Antibody Fv designs against the sulfur carrier protein ThiS

The target, ThiS: MIAIKVNQEDHHILENITLQEFVENLKIQTNGIAIAINNTVVKKTDWSSRLLQNNDDILIIKSTQGG

The starting antibody Fv: VH: QVQLVQSGAELKKPGASVKLSCKASGYIFTNNAISWVKQATGQGLEWIGEIIPFIDKAYYNEKFKGRATLTADKSTSTAYMELRSLRSEDSAVYFCARIDLILGMDIWGTGTTVTVSS VL: DIQMTQSPSSLSASVGDRVTITCKASDHINKELAWYQQKPGQAPRLLISGASSLVTGVPSRFSGSGTGKDYTLTISSLQPEDFATYYCQQSRGSPWTFGGGTKVEIK

A model of the two together, with the target as the first chain:
Amino acid sequence: MIAIKVNQEDHHILENITLQEFVENLKIQTNGIAIAINNTVVKKTDWSSRLLQNNDDILIIKSTQGG
Amino acid sequence: QVQLVQSGAELKKPGASVKLSCKASGYIFTNNAISWVKQATGQGLEWIGEIIPFIDKAYYNEKFKGRATLTADKSTSTAYMELRSLRSEDSAVYFCARIDLILGMDIWGTGTTVTVSS
Amino acid sequence: DIQMTQSPSSLSASVGDRVTITCKASDHINKELAWYQQKPGQAPRLLISGASSLVTGVPSRFSGSGTGKDYTLTISSLQPEDFATYYCQQSRGSPWTFGGGTKVEIK
């Protein structure tokens, strides 16, 4: 288990989860979102290769353009 | 306690510009985009565009592109909309609204009335 | 642009009535639809997100349903404070667009 923050809320997740896998498991409308990890935007093309790490600070922003 | 406080009413002549403000409080300003929405008197609602303060990026309804400019000042937690080359059809109440990840436009400002008259 | 056709444009109803308002989208919007209430001189108030999710603090007499292009807001037992104009809004495509509104008047 690792500890991460998503939009200032604490989450505990299994190790070796990619950003893409994490987003797919969220119960949200995923069309039109932008994501930053530790204040750096993660391009959509990089979501499947970015492993989440302990203490990652994730910001998910709804927008009309999908990030 | 989340609030969007908008600037006061504006009276303008055709051809002028107006810059409206929307001051956010009660949340971390850079966590959310802010929409701008127009409502002409007795009319429906029209989406103007959005500003994403975290990346300083704006997106526009094509109808307003070229005349509207959306900006944000992170140091004052304030979003701005400038509308140039004002015409009588720009007379409206203009709202800002926070875009929540789950809910969408969940918190709205009180609106700013803009009157364009010759 | 995705157009939202809202009906009826107005209605009158009595306290306690069941009220149904519909929105039809010009293209499939996959439940990316919100409902707002607006009273004169006020900003819109979000009631329903995601077609059917009731926002915290909104009375349970409000409900939303629909899929594809066809969506419905229902007020199960109309109260005096429910007189207002109601709007749907799609968030599937840019630009975001609203229905034309439904004015609900209490008899």
């Amino acid at each position: 288990m690792i500890a991460i923050k998503v939009n200032q809320e604490d989450h505990h997740i299994l190790e070796n989860i990619t950003l893409q896998e994490f987003v797919e498991n969220l119960k949200i409308q995923t069309n039109g979102i932008a994501i930053a990890i530790n204040n750096t935007v993660v391009k959509k093309t990089d979501w499947s290769s970015r492993l989440l790490q302990n203490n990652d600070d994730i910001l998910i922003i709804k927008s009309t353009q999908g990030g | 306690q989340v609030q969007l406080v908008q600037s006061g009413a504006e009276l303008k002549k055709p051809g002028a510009s107006v810059k409206l403000s929307c001051k956010a409080s009660g949340y971390i300003f850079t966590n959310n985009a802010i929409s701008w929405v127009k409502q002409a008197t007795g009319q429906g609602l029209e989406w103007i565009g959005e500003i994403i303060p975290f990346i300083d990026k704006a997106y526009y309804n094509e109808k307003f592109k070229g005349r509207a400019t959306l900006t944000a000042d992170k140091s004052t937690s304030t979003a701005y909309m400038e509308l140039r080359s004002l015409r009588s059809e720009d007379s409206a109440v203009y709202f800002c609204a926070r875009i929540d990840l789950i809910l969408g436009m969940d918190i709205w400002g009180t609106g700013t009335t803009v009157t364009v008259s010759s | 642009d995705i157009q939202m056709t809202q009906s009826p444009s107005s209605l009158s109803a009595s306290v306690g009535d069941r009220v149904t308002i519909t929105c039809k989208a010009s293209d499939h919007i996959n439940k990316e639809l919100a409902w707002y209430q607006q009273k004169p001189g006020q900003a819109p108030r979000l009631l329903i997100s995601g077609a059917s999710s009731l926002v915290t603090g909104v009375p349970s007499r409000f409900s939303g349903s629909g899929t594809g292009k066809d969506y419905t807001l229902t007020i199960s037992s109309l109260q005096p404070e429910d007189f207002a104009t109601y709007y749907c809004q799609q968030s599937r495509g840019s630009p975001w667009t609203f229905g034309g509104g439904t004015k609900v008047e209490i008899k």

Binder residues carry H: for the heavy chain or L: for the light chain, and residues with no prefix belong to ThiS. Numbering runs sequentially along each chain and follows no antibody scheme. Every structure and outcome here is a computed prediction, and none has been confirmed by experiment.

The site combines a largely hydrophobic strand surface with the loops around it. In the starting design, CDR-H1 sits by Gln8 and Leu59, and CDR-H2 covers Ala36, Asn39, Val41, Leu59 and Ile61. CDR-H3 meets Ile28, Ile60 and Lys62. Toward the target's C-terminus, H:Glu50 hydrogen bonds to Thr64, which also rests against H:Trp47 and L:Trp96, while CDR-L3 forms hydrogen bonds to Asn31 and Gln65. Each design below is made from the best design so far and compared with it.

1. The short version for H:N31D is that binding likely stays the same. H:Asn31, in CDR-H1, hydrogen bonds to Gln8 and lies against Leu59. Aspartate has nearly the same shape, but it is negatively charged and lacks the amide's hydrogen bond donor. It keeps the Leu59 contact and loses the bond to Gln8, which suggests that this bond contributes little. The starting design stays in place.

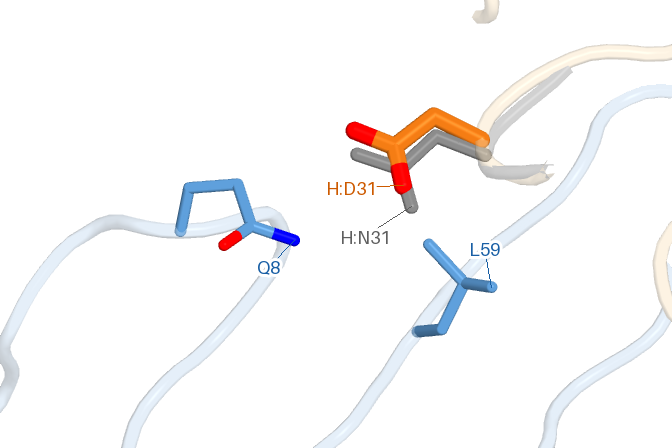
H:N31D beside target Gln8 and Leu59, with the old side chain in gray, the new one in orange and target residues in blue. In every panel, a dashed line is a polar contact in that particular model; the text follows the consensus of the predictions, so the two can differ.

2. The H:N31H/H:Y59N variant is predicted to bind more tightly than the best design so far. H:His31 lays its ring against both Gln8 and Leu59, replacing the hydrogen bond with packing. In CDR-H2, the smaller H:Asn59 keeps the contact that tyrosine makes with Gln65. A flat, polar ring plausibly suits a spot between an amide and a leucine, but the swaps arrive together and neither can be credited alone. Both are carried forward.

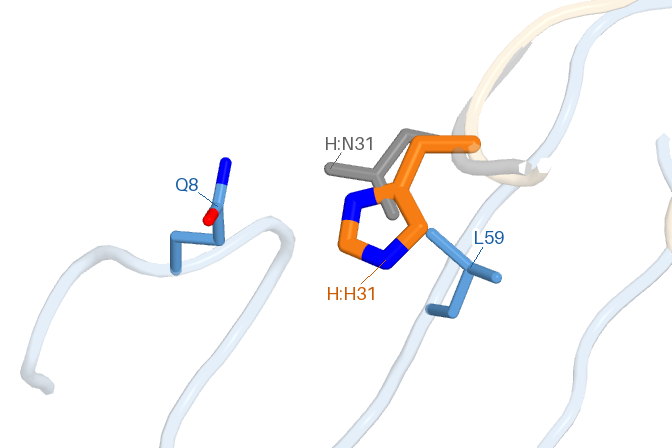
H:N31H with target Gln8 and Leu59.

3. If H:N32D is tested, it is expected to fall behind the best design so far. H:Asn32, in CDR-H1, only grazes Ile61, and aspartate makes no lasting contact with the target. So small a change in contacts hardly explains the loss. A charge near a hydrophobic surface may be costly, or the amide may help shape the loop. Asparagine stays.

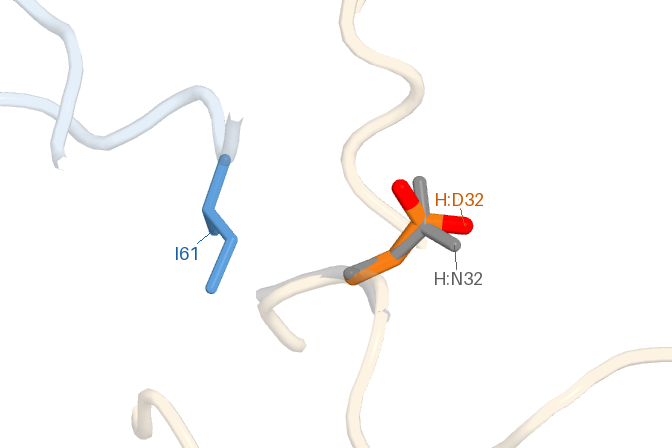
H:N32D with target Ile61.

4. For L:N30H, the prediction is essentially no change in binding. L:Asn30 sits in CDR-L1 at the rim of the interface, just brushing Gln29, and histidine finds no stable partner on the target. The position seems too peripheral for this exchange of polar side chains to matter, and the swap is not kept.

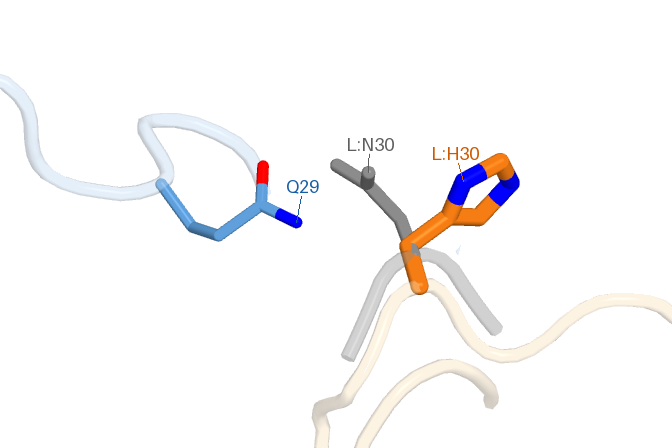
L:N30H with target Gln29.

5. H:L101Y is expected to improve binding. H:Leu101, in CDR-H3, packs against Ile28, Ile60 and Lys62. Tyrosine keeps both isoleucines and reaches Asn7, though it gives up Lys62, and elsewhere H:Ile52 loses its contact with Ile61. The broad ring probably covers the hydrophobic surface well, while its hydroxyl makes it a reasonable neighbor for a polar loop. This becomes the best design so far.

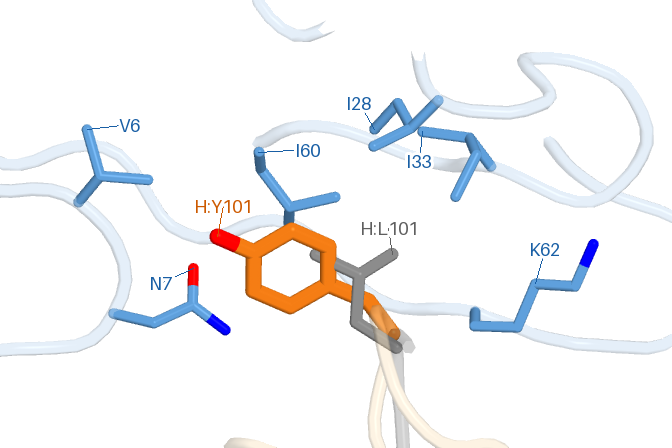
H:L101Y among target Val6, Asn7, Ile28, Ile33, Ile60 and Lys62.

6. Predicted binding after H:T30Y is worse than that of the best design so far. H:Thr30, in CDR-H1, lightly touches Leu59 and Ile61. The much larger tyrosine settles on no target residue, and H:Phe54 loses its contact with Val41. The ring may disturb the neighboring loops while adding no packing of its own, although the contacts leave the cause uncertain. Threonine stays.

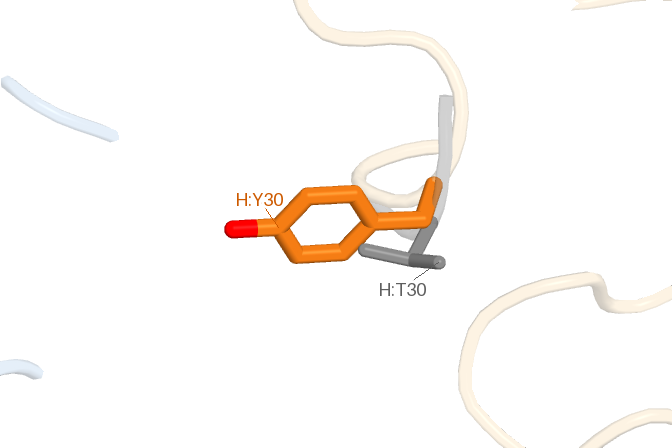
H:T30Y, with no target residue near enough to be drawn.

7. In short, H:F54N likely makes binding much worse. H:Phe54, in CDR-H2, spreads across Ala36, Asn39, Val41, Leu59 and Ile61. Asparagine retains only Ile61. A short, polar side chain probably leaves this mostly hydrophobic patch poorly covered, and an amide is hard to bury without hydrogen bond partners. The swap is dropped.

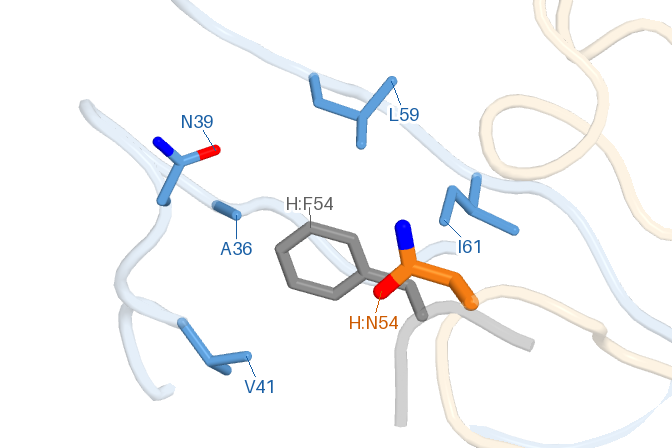
H:F54N with target Ala36, Asn39, Val41, Leu59 and Ile61.

8. The H:F54W variant is predicted to bind far less tightly than the best design so far. The modelling yields no reliable placement for this binder on the target, so there are no new contacts to compare with those of phenylalanine. Tryptophan is also aromatic, and its larger ring system may simply not fit, but that remains a guess. H:Phe54 stays.

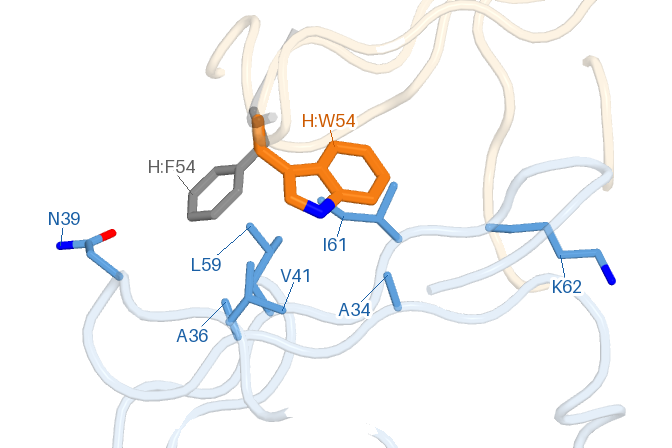
H:F54W laid onto the earlier design's pose, with target Ala34, Ala36, Asn39, Val41, Leu59, Ile61 and Lys62.

9. Put to the test, H:I55F is predicted to come out ahead of the best design so far. H:Ile55, in CDR-H2, by now makes only glancing contact with Val41. Phenylalanine packs against Ala34, Val41 and Gly67, while its neighbor H:Phe54 lets go of Val41. Alanine and glycine take up little room, so they likely leave a shallow surface on which a ring can lie. The swap is carried forward.

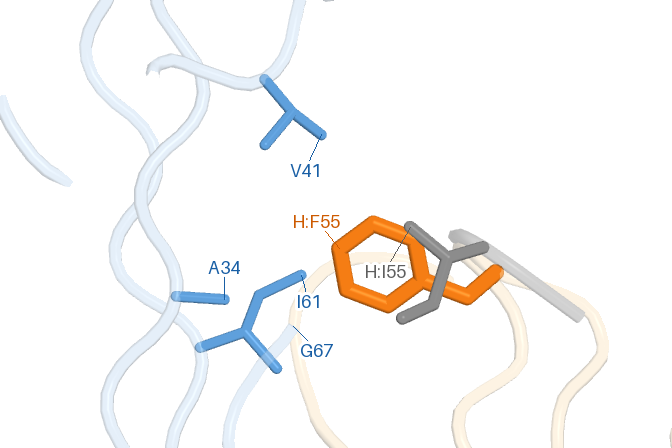
H:I55F with target Ala34, Val41, Ile61 and Gly67.

10. The computed effect of H:Y101L is a large decrease in binding. This swap restores the original leucine, now with H:Phe55 present. Leucine keeps Ile60 and recovers Lys62, and H:Ile52 regains Ile61, but the contacts with Asn7 and Ile28 disappear. Together with design 5, this suggests that tyrosine's reach across Asn7 and the isoleucines is worth more than the contacts it displaces. H:Tyr101 stays.

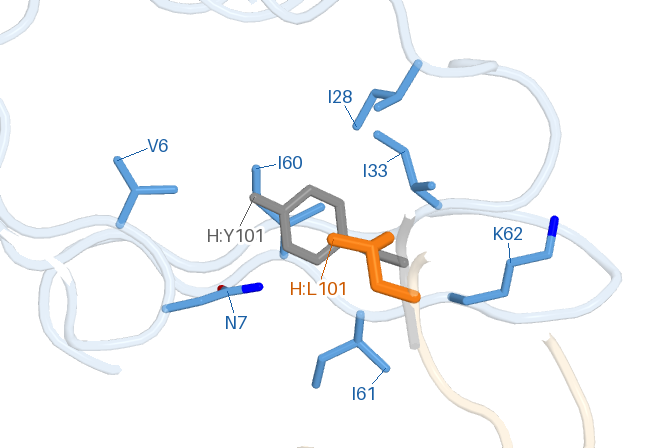
H:Y101L among target Val6, Asn7, Ile28, Ile33, Ile60, Ile61 and Lys62.

11. L:E32G is expected to weaken binding. L:Glu32, in CDR-L1, rests against Gln29, whereas glycine, with no side chain, scarcely reaches it. The lost packing is the simplest explanation, though glycine may also loosen the loop. This design cannot tell us whether the negative charge matters. Glutamate is retained.

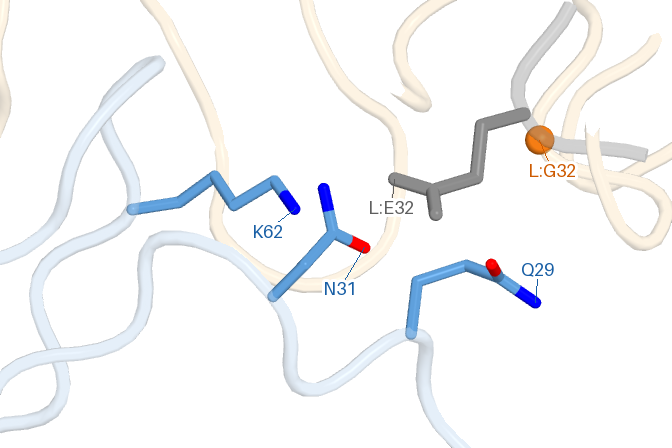
L:E32G with target Gln29, Asn31 and Lys62.

12. Modelled binding after H:I99V is on par with that of the best design so far. H:Ile99, in CDR-H3, packs against Lys62, and valine does the same despite being one carbon smaller. In the light chain, L:Ser94 gains contact with Thr64 and L:Trp96 with Ser63, to no clear net benefit. Either branched side chain appears to suit lysine, whose long stem is nonpolar. The swap is not adopted.

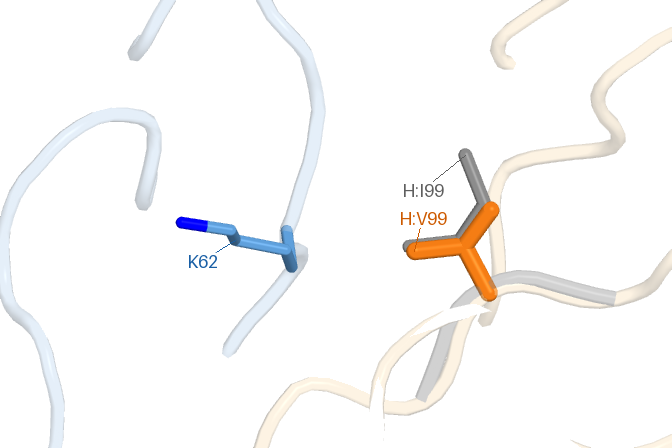
H:I99V with target Lys62.

13. The short version for H:H31A/H:I99A is that binding is likely far worse. H:Ala31 loses histidine's packing on Gln8 and Leu59 and merely skims Asn7, Leu59, Ile60 and Ile61. H:Ala99 hardly reaches Lys62. A methyl group seems too small to fill at least one of these places, but the paired swaps do not show how the loss is divided. Neither is kept.

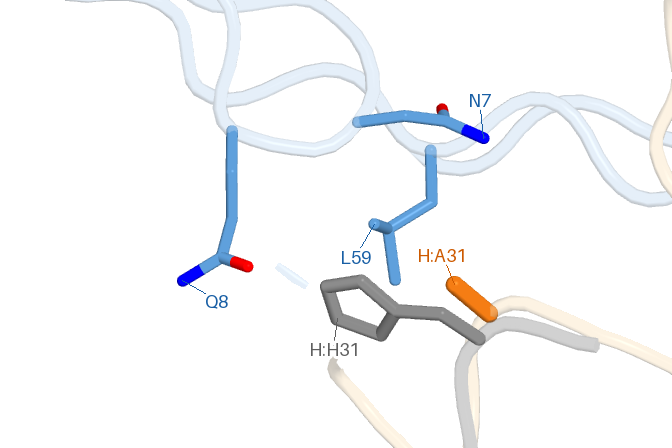
H:H31A, one of this design's swaps, with target Asn7, Gln8 and Leu59.

14. The H:F55N variant is predicted to bind less tightly than the best design so far. The packing of H:Phe55 on Ala34, Val41 and Gly67 vanishes, and asparagine forms no consistent contact in its place. Since both isoleucine and asparagine trail phenylalanine here, the position seems to need reach as well as a nonpolar surface. Phenylalanine stays.

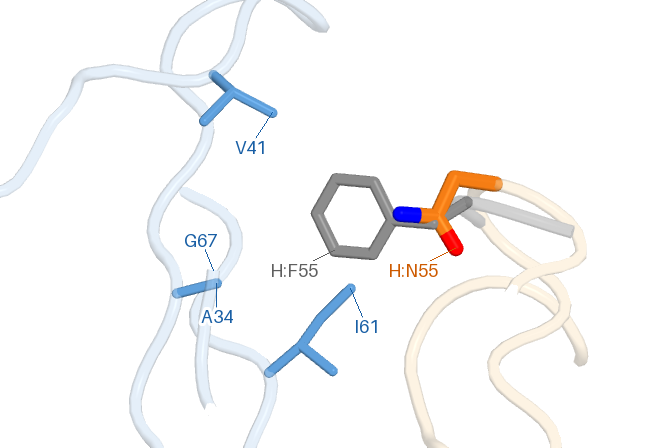
H:F55N with target Ala34, Val41, Ile61 and Gly67.

15. If H:F54Q is tested, it is expected to land far behind the best design so far. At this stage H:Phe54 packs against Ala36, Leu59 and Ile61. Glutamine keeps Leu59 and Ile61 but loses Ala36, and H:Phe55 picks up Ile61 without making good the loss. With asparagine, glutamine and tryptophan all faring badly, the patch appears to need both the nonpolar character and the particular size of a phenyl ring. The swap is dropped.

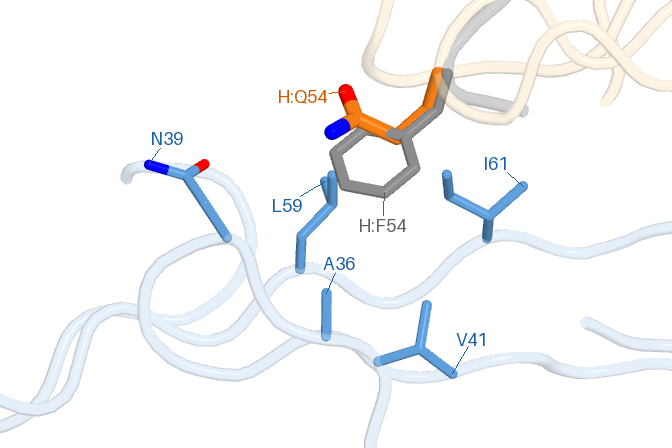
H:F54Q with target Ala36, Asn39, Val41, Leu59 and Ile61.

The best design overall is design 9, which carries H:N31H/H:I55F/H:Y59N/H:L101Y. It is predicted to bind far better than the starting design, and its interface is modelled with confidence.

Its sequence: VH: QVQLVQSGAELKKPGASVKLSCKASGYIFTHNAISWVKQATGQGLEWIGEIIPFFDKANYNEKFKGRATLTADKSTSTAYMELRSLRSEDSAVYFCARIDYILGMDIWGTGTTVTVSS VL: DIQMTQSPSSLSASVGDRVTITCKASDHINKELAWYQQKPGQAPRLLISGASSLVTGVPSRFSGSGTGKDYTLTISSLQPEDFATYYCQQSRGSPWTFGGGTKVEIK

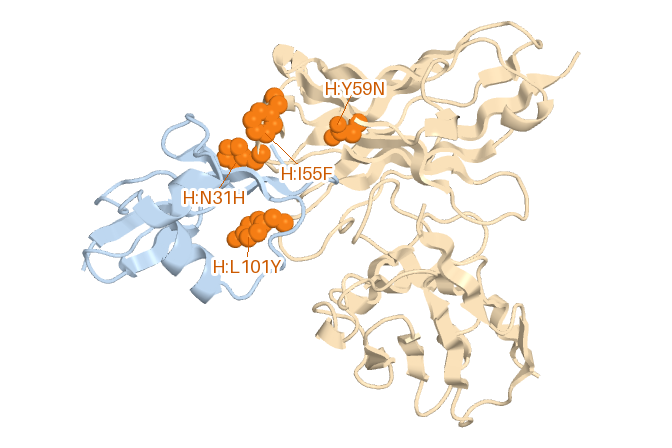
The whole final complex, with the target in pale blue, the binder in pale orange and the side chains that differ from the start as orange spheres.

Against ThiS, the predictions favor well-fitted aromatic rings on the hydrophobic surface. H:Phe54 covers Ala36, Leu59 and Ile61, H:Phe55 lies over Ala34, Val41 and Gly67, and H:Tyr101 spans Asn7, Ile28 and Ile60. Around these, the predictions favor a branched aliphatic residue at H:99 against Lys62, either isoleucine or valine, and keeping L:Glu32 against Gln29. H:His31, on Gln8 and Leu59, and H:Asn59, on Gln65, are favored as a pair. The final interface also holds Thr64 with H:Glu50, H:Trp47 and L:Trp96, and Asn31 with the backbone of L:Arg92, but these binder positions are never varied, so their worth is untested.

The predictions weigh most heavily against asparagine, glutamine or tryptophan at H:54, a return to leucine at H:101, and trimming H:31 and H:99 to alanine together. They also disfavor asparagine at H:55, aspartate at H:32, glycine at L:32 and tyrosine at H:30. Added bulk seems to pay only where the target offers a surface that fits it.